The target is a TetR family transcriptional regulator from Pseudomonadota, possibly just one domain of it.

Target sequence: MTLADDTHLRADAQQNRDKILAAAEEIFLDRGAMVSMNEVARHAGVGIGTLYRRFPTREDLLAEAYSARFVAFAEEMQARARQADAVSVLRSYLEQLVRHTIVYRGFAATLGIVLKTGTRGCIATTNVGQQLLQSAQDSGCVRADVTFDDLVCVAMAISLSVEQNENAHSRITHLVCVFTNGIVVGSPV

Starting minibinder sequence: GVRVRDAISEIRKIVARYKKQVREIAEEKGRDSSSVLDEMDDLEDVFIDIARNKAKKEFGSDDDVDDLFLSDDYVEKRLNRLSEALEDLVEEFR

Predicted structure:
């Protein structure tokens, strides 16, 4: 295989990946995250084997399709951490995680698996969330027994509860506040 | 646990069953099935590669990959996904 041949193979692989991701974003927004992988492949104009070769699971595909938004989310939260108190930033992180999770109908059901896929966006989201939680605990504001997995579970639960509710915005804010107020040290029982 | 070789055997059995359905439909309706059968063969190869890669990643390279184990839950989910993809291909061809 010559260098020119290798370059064309890489360009073809990149083109197929871009086509799949563009198609996935469109169809996830329109029909939700649980749409069949065959339908994604058809929408992208690729064979089903090609799709599975690049994205072995639905969670891999979701993570890559949402990666840029997760990166931007993580960067925004890091910037806020420099300018606001630890509890306020943690509350904002959880609220925004819920809002991202409801962008695709059905995404919330698999968020825990998606965040463990190892994509750049999922790593960034996890790392910043862990850092924000640790900072709040180190400052003595948040109870030490709360884990990042607890935050993900709460985000999933809130997201699932509001997916079919037209008043989702106010419900999300309220439930996130109830939870975050409950983990602040010295909160009433 | 499920040995990788046994998971591969199940993958091949499932694909063979759906390929038989496609051949029967093609014969009954006088249609060319070569494209869909090739796609099923490619899907078979991909799912076998995925199973081997999963096992190798978790247990390393000291053993024959096909003697390594996968969790029952993982194998069940992968076989279900394979069946769904194959069913969709049959429906499109039908």

Every structure and outcome described here is a computer model's prediction about the interface, and none is a laboratory measurement.

The first step combines L43T, E84M and A85L. In the binder's second helix, Leu43 rests against the target's Ile48 and Tyr52. In its third helix, Glu84 grazes the target's Asn38, and Ala85 hydrogen-bonds to that asparagine through the backbone. The combination is predicted to be strongly deleterious, and the model can no longer place the binder with confidence. Threonine offers less hydrophobic surface than leucine, and a leucine at position 85 may crowd a close approach, but the loss cannot be assigned to any one substitution.

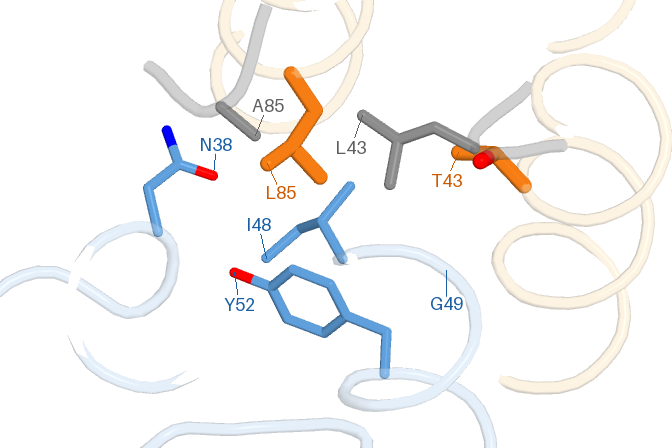
A85L and L43T near the target's Asn38, Ile48, Gly49 and Tyr52, with old side chains in gray, new ones in orange and target residues in blue. In every panel, a dashed line is a polar contact in that particular model; only those that persist from model to model count as bonds in the text.

The next step applies E39D, D88P and E92R to the starting design. The binder's Glu39, in the second helix, lies against the target's Ile48, while in the third helix Asp88 touches the target's Asn38 and Glu92 forms a salt bridge with its Arg42. The result is a large predicted loss, with no reliable binding geometry. Proline tends to disrupt helices, and arginine at position 92 would put like charges face to face. Either could be responsible, as could the shorter reach of aspartate.

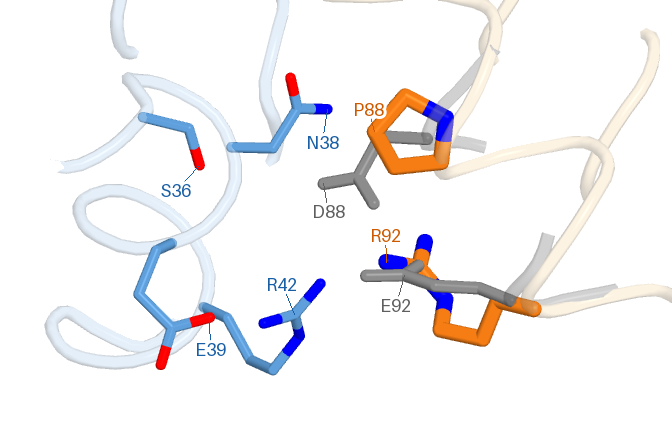
D88P and E92R beside the target's Ser36, Asn38, Glu39 and Arg42.

F47K is tried alone, replacing a second-helix phenylalanine that packs against the target's Tyr52. By the model, this variant is far less likely to bind, and it has no well-defined position on the target. An aromatic ring gives tyrosine a broad, nonpolar partner, which a flexible, charged lysine probably cannot replace.

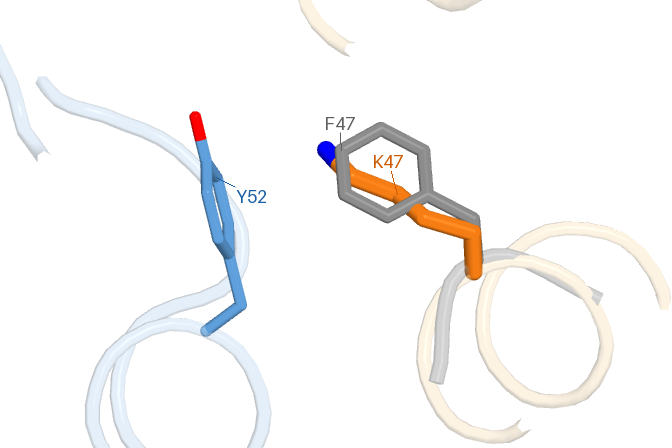
F47K next to the target's Tyr52.

E84F puts an aromatic ring on the binder's third helix, where Glu84 has only a glancing contact with the target's Asn38. The variant underperforms in silico, and its placement is uncertain. So slight an original contact does little to explain the loss, though this polar edge of the site may have no use for a large hydrophobic group.

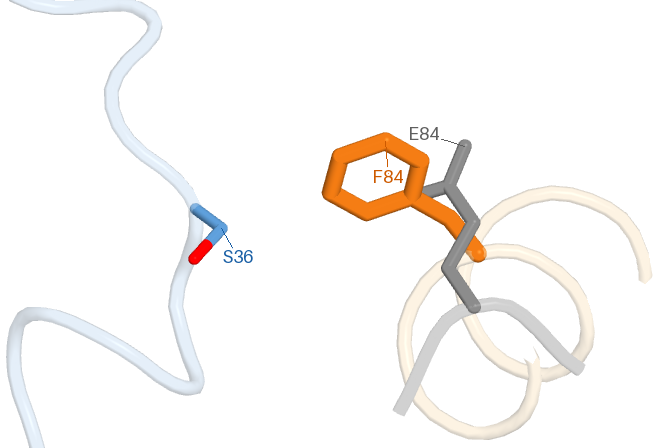
E84F near the target's Ser36.

E39L exchanges the binder's glutamate, which leans on the target's Ile48, for leucine. The modelled interaction gets much weaker, and no dependable complex emerges. Leucine would seem a natural partner for isoleucine, so the glutamate's charge probably contributes something that this packing contact does not reveal.

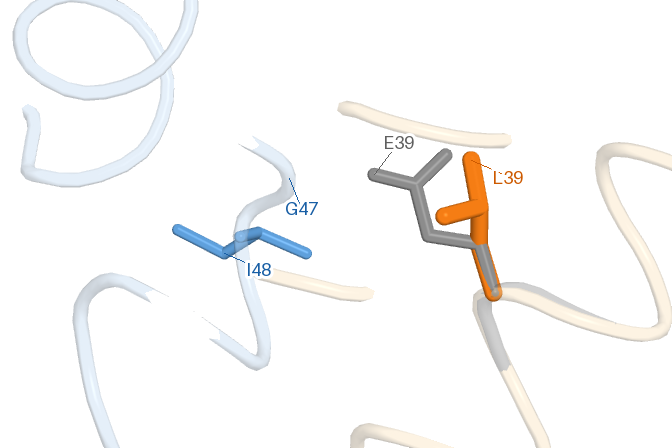
E39L near the target's Gly47 and Ile48, with the variant laid onto the earlier design's pose.

V46A trims a side chain in the binder's second helix, where Val46 sits against the target's Gly49, Tyr52 and Arg53. This substitution is predicted to be beneficial, and the variant replaces the starting design as the parent sequence, the best so far and the basis for further changes. Ala46 keeps the contacts with Gly49 and Arg53 but gives up Tyr52.

Around it, the binder's Asp42 gains a hydrogen bond to the backbone of the target's Gly49, Asp49 gains a salt bridge with the target's Arg53, and Arg81 comes to rest on the target's Thr57. The binder's Ile50 and Asp88 lose their packing against the target's Pro56 and Asn38, respectively. Glycine has no side chain, so a helix can approach it closely, and alanine probably permits a fit that the branched valine obstructs.

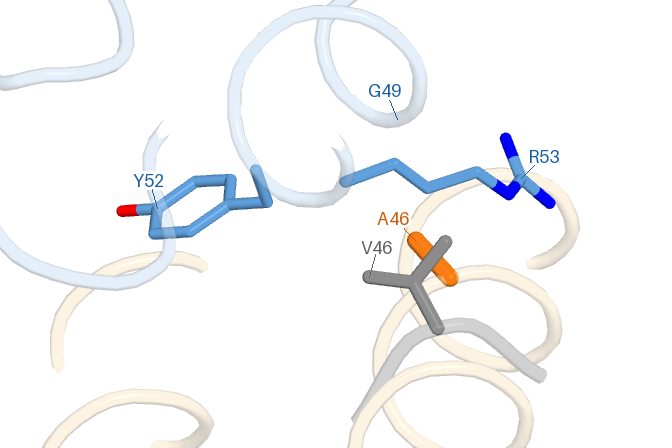
V46A facing the target's Gly49, Tyr52 and Arg53.

With Ala46 in place, L43F enlarges the binder's leucine that lies against the target's Ile48 and Tyr52. A large loss is predicted, and the model finds no convincing way to dock the variant. Both side chains are hydrophobic, so the likely problem is shape: a rigid ring may not fit the space that leucine fills.

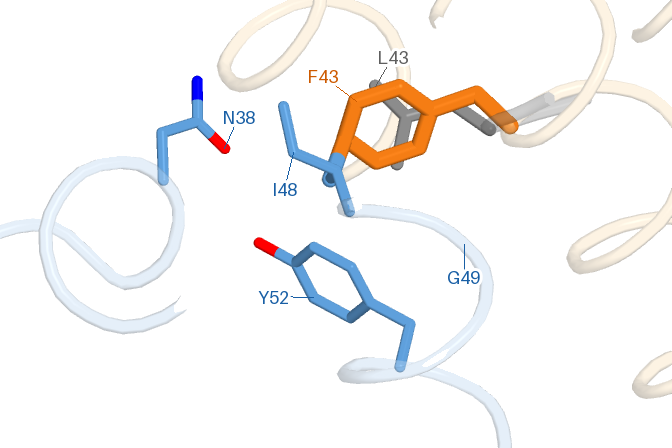
L43F among the target's Asn38, Ile48, Gly49 and Tyr52.

E39L is now tried in the Ala46 parent sequence, where the binder's Glu39 forms a salt bridge with the target's Arg42. The substitution is predicted to be deleterious. Leu39 only brushes the target's Ile48, and the binder's Ala85 loses its backbone hydrogen bond to the target's Asn38. Leucine appears to trade a charge pair for very little packing, and the two backgrounds together suggest that this position prefers an acid.

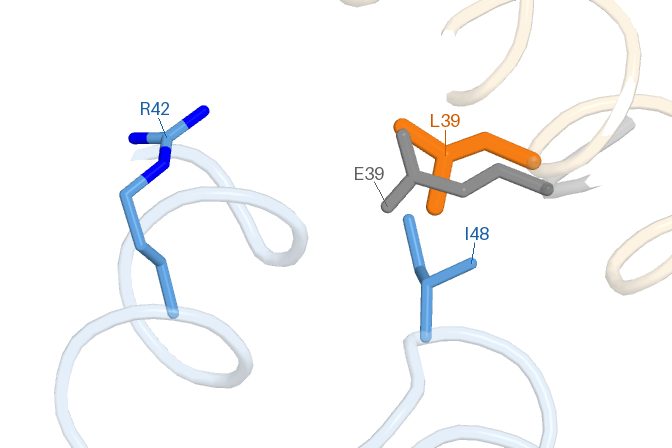
E39L between the target's Arg42 and Ile48.

D42M replaces a second-helix aspartate that both hydrogen-bonds to the backbone of the target's Gly49 and pairs with its Arg53. The variant underperforms severely in silico, leaving the arrangement of the complex unresolved. Methionine is uncharged and a poor hydrogen-bond acceptor, so it can presumably take over neither role.

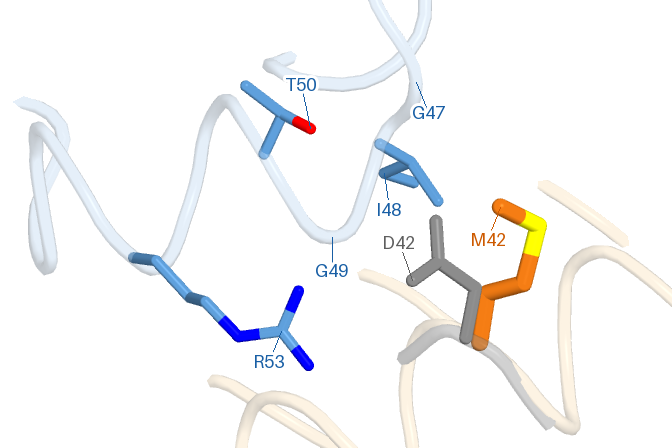
D42M near the target's Gly47, Ile48, Gly49, Thr50 and Arg53.

A46Y introduces tyrosine where the binder's Ala46 meets the target's Gly49 and Arg53. Binding becomes far less likely, by the model, which offers no trustworthy pose. Aromatic rings can stack on arginine, but here a ring probably holds the two helices apart.

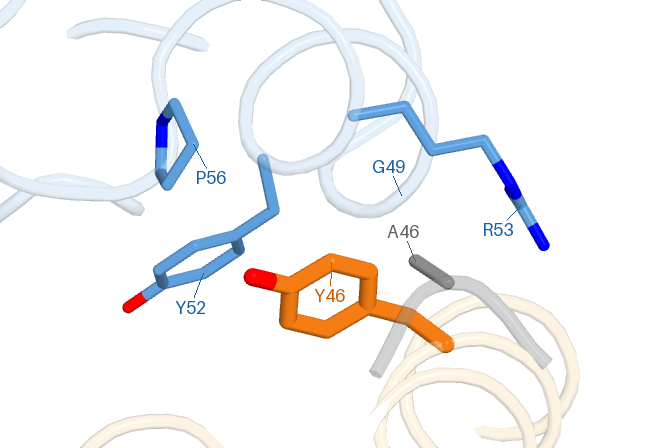
A46Y with the target's Gly49, Tyr52, Arg53 and Pro56.

A46W places tryptophan at the same spot, again replacing the alanine that touches the target's Gly49 and Arg53. This is a large predicted loss, and the binder has no settled position. With valine, tyrosine and tryptophan all faring worse than alanine, limited space is the simplest explanation.

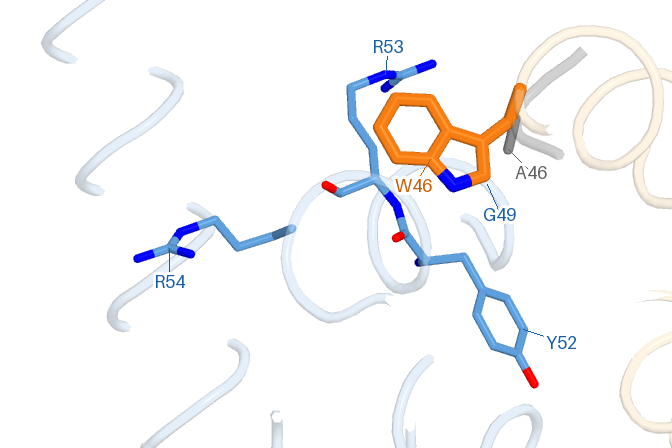
A46W with the target's Gly49, Tyr52, Arg53 and Arg54.

The following step combines D42F, D88E and E92R. In the parent sequence, Asp42 engages the target's Gly49 backbone and Arg53, Asp88 lightly touches the target's Ser36 and Asn38, and Glu92 pairs with the target's Arg42. The modelled interaction weakens sharply, and the variant cannot be confidently docked. Removing acids that face the target's arginines is a plausible cause, consistent with D42M. Neither E92R nor D88E is tested alone, however, so their own effects remain unknown.

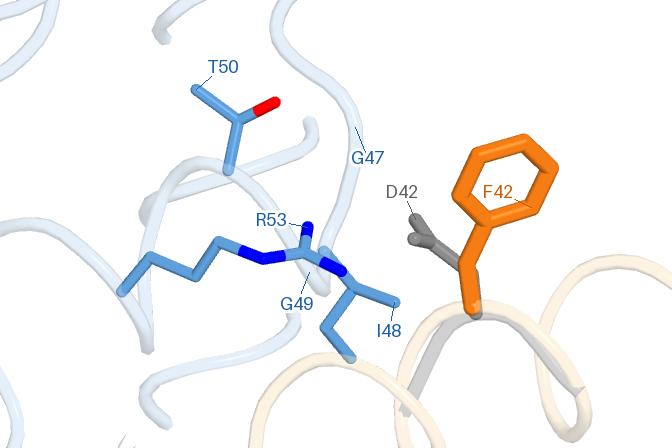
D42F near the target's Gly47, Ile48, Gly49, Thr50 and Arg53, with the variant laid onto the earlier design's pose.

D49E, Y74D and D88N are then made together. The binder's Asp49, in the second helix, forms a salt bridge with the target's Arg53. In the third helix, Tyr74 has no consistent target contact, and Asp88 skims the target's Ser36 and Asn38. The variant outperforms the parent sequence in silico, and all three substitutions are carried forward.

Glu49 keeps the salt bridge and also packs along Arg53, Asn88 settles against Asn38, and Asp74 makes no steady contact. The binder's Ile50 regains the target's Pro56, while Arg78 loses its hydrogen bond to that proline's backbone and Arg81 loses a salt bridge with the target's Glu59. Glutamate's extra reach and asparagine's neutral amide may each suit their partners, but the gain belongs to the set as a whole.

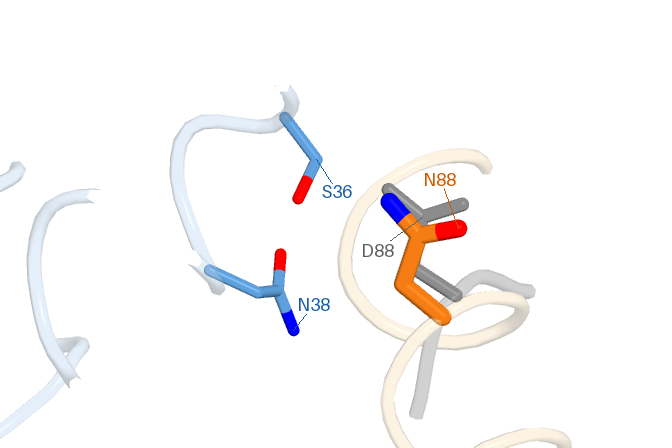
D88N beside the target's Ser36 and Asn38.

A46V restores the original valine in this new parent sequence, where Ala46 still contacts the target's Gly49 and Arg53. The reversal is predicted to be deleterious. Val46 touches both and recovers the target's Tyr52, yet the binder's Asp42 loses its hydrogen bond to Gly49, and Glu49 loses both its packing and its salt bridge with Arg53. The lesson seems to be that a larger side chain can add a contact of its own while costing its neighbors more valuable ones.

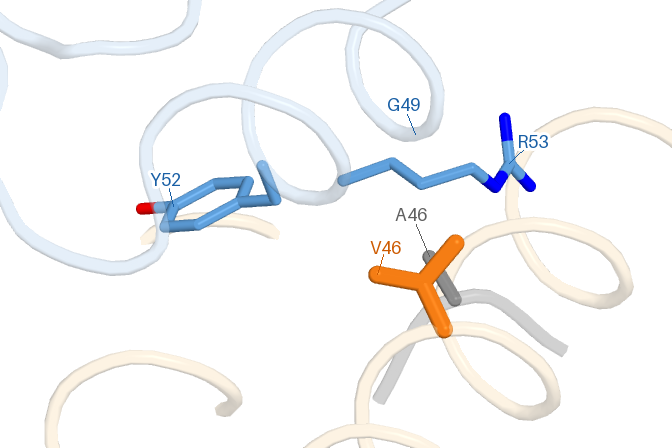
A46V facing the target's Gly49, Tyr52 and Arg53.

E49R reverses the charge of the binder's glutamate that lies along the target's Arg53 and forms a salt bridge with it. The predicted loss is large. Arg49 makes only marginal contact with Arg53, and the binder's Ala46 no longer packs against that residue. The binder's Asp45 picks up a salt bridge to it, apparently without making up the difference. Repulsion between the arginines probably displaces the target's side chain.

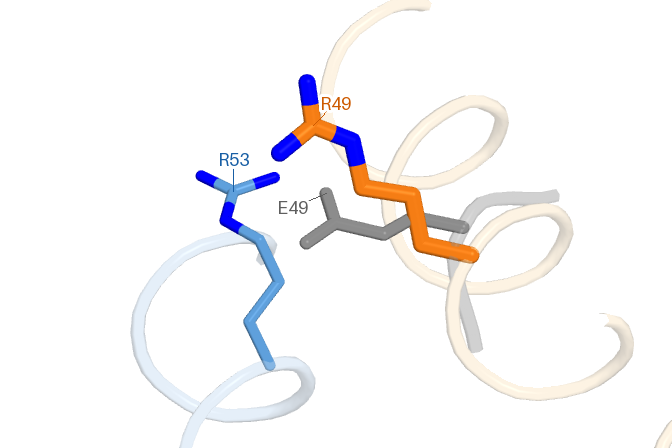
E49R next to the target's Arg53.

R81D reverses a charge in the binder's third helix, where Arg81 rests on the target's Thr57. The modelled interaction gets stronger, and this variant becomes the parent sequence. Asp81 itself just grazes the target's Tyr52. Elsewhere, the binder's Lys77 takes over the contact with Thr57, Glu39 packs on the target's Ile48, and Asp42 exchanges its hydrogen bond to the target's Gly49 for one from its own backbone to the target's Arg53. The benefit is probably indirect: a shorter side chain may let the helices settle differently, and a negative charge may suit this arginine-rich surface.

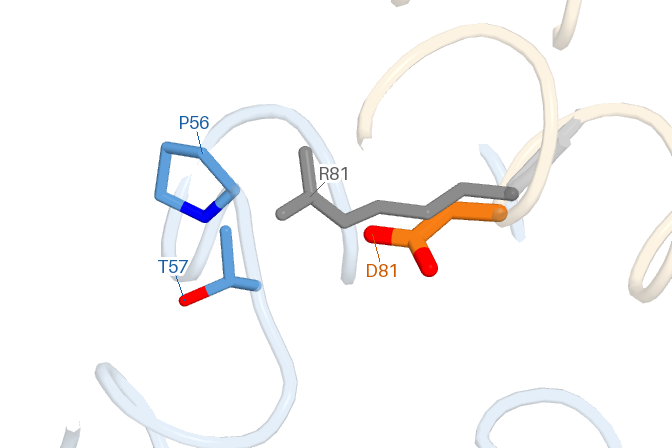
R81D near the target's Pro56 and Thr57.

This design is the best overall. It carries V46A, D49E, Y74D, R81D and D88N, has a confidently modelled interface, and is predicted to be far more likely to bind than the starting design.

Final sequence: GVRVRDAISEIRKIVARYKKQVREIAEEKGRDSSSVLDEMDDLEDAFIEIARNKAKKEFGSDDDVDDLFLSDDDVEKRLNDLSEALENLVEEFR

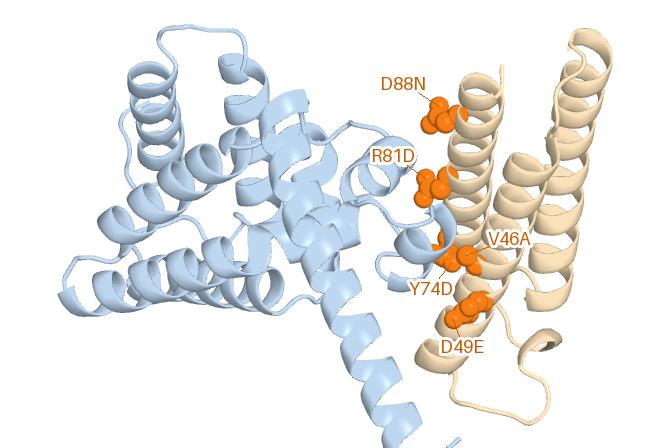
The whole final complex, with the target in pale blue, the binder in pale orange and the side chains that differ from the start as orange spheres.

Against this target, the predictions favor a close-fitting hydrophobic center flanked by acids. The center comes from the binder's second helix: Leu43 against the target's Ile48 and Tyr52, aromatic Phe47 against Tyr52, Ile50 against Tyr52 and Pro56, and a small alanine at position 46 over Gly49 and Arg53. The binder's Asp42 and Glu49 pair with the target's Arg53, while its Glu39 and Glu92 pair with the target's Arg42.

On the binder's third helix, Ala85 and Asn88 hydrogen-bond to the target's Asn38, Lys77 meets the target's Thr57 and Glu59, and aspartate is preferred to arginine at position 81. The support for Ile50, Lys77, Ala85, Asn88 and Glu92 comes from modelled contacts or combined substitutions, so it is less direct. The predictions argue against bulk at binder position 46, an aromatic ring at 43 or 84, lysine at 47, hydrophobic replacements for the acids at 39 and 42, and a positive charge at 49, facing the target's Arg53.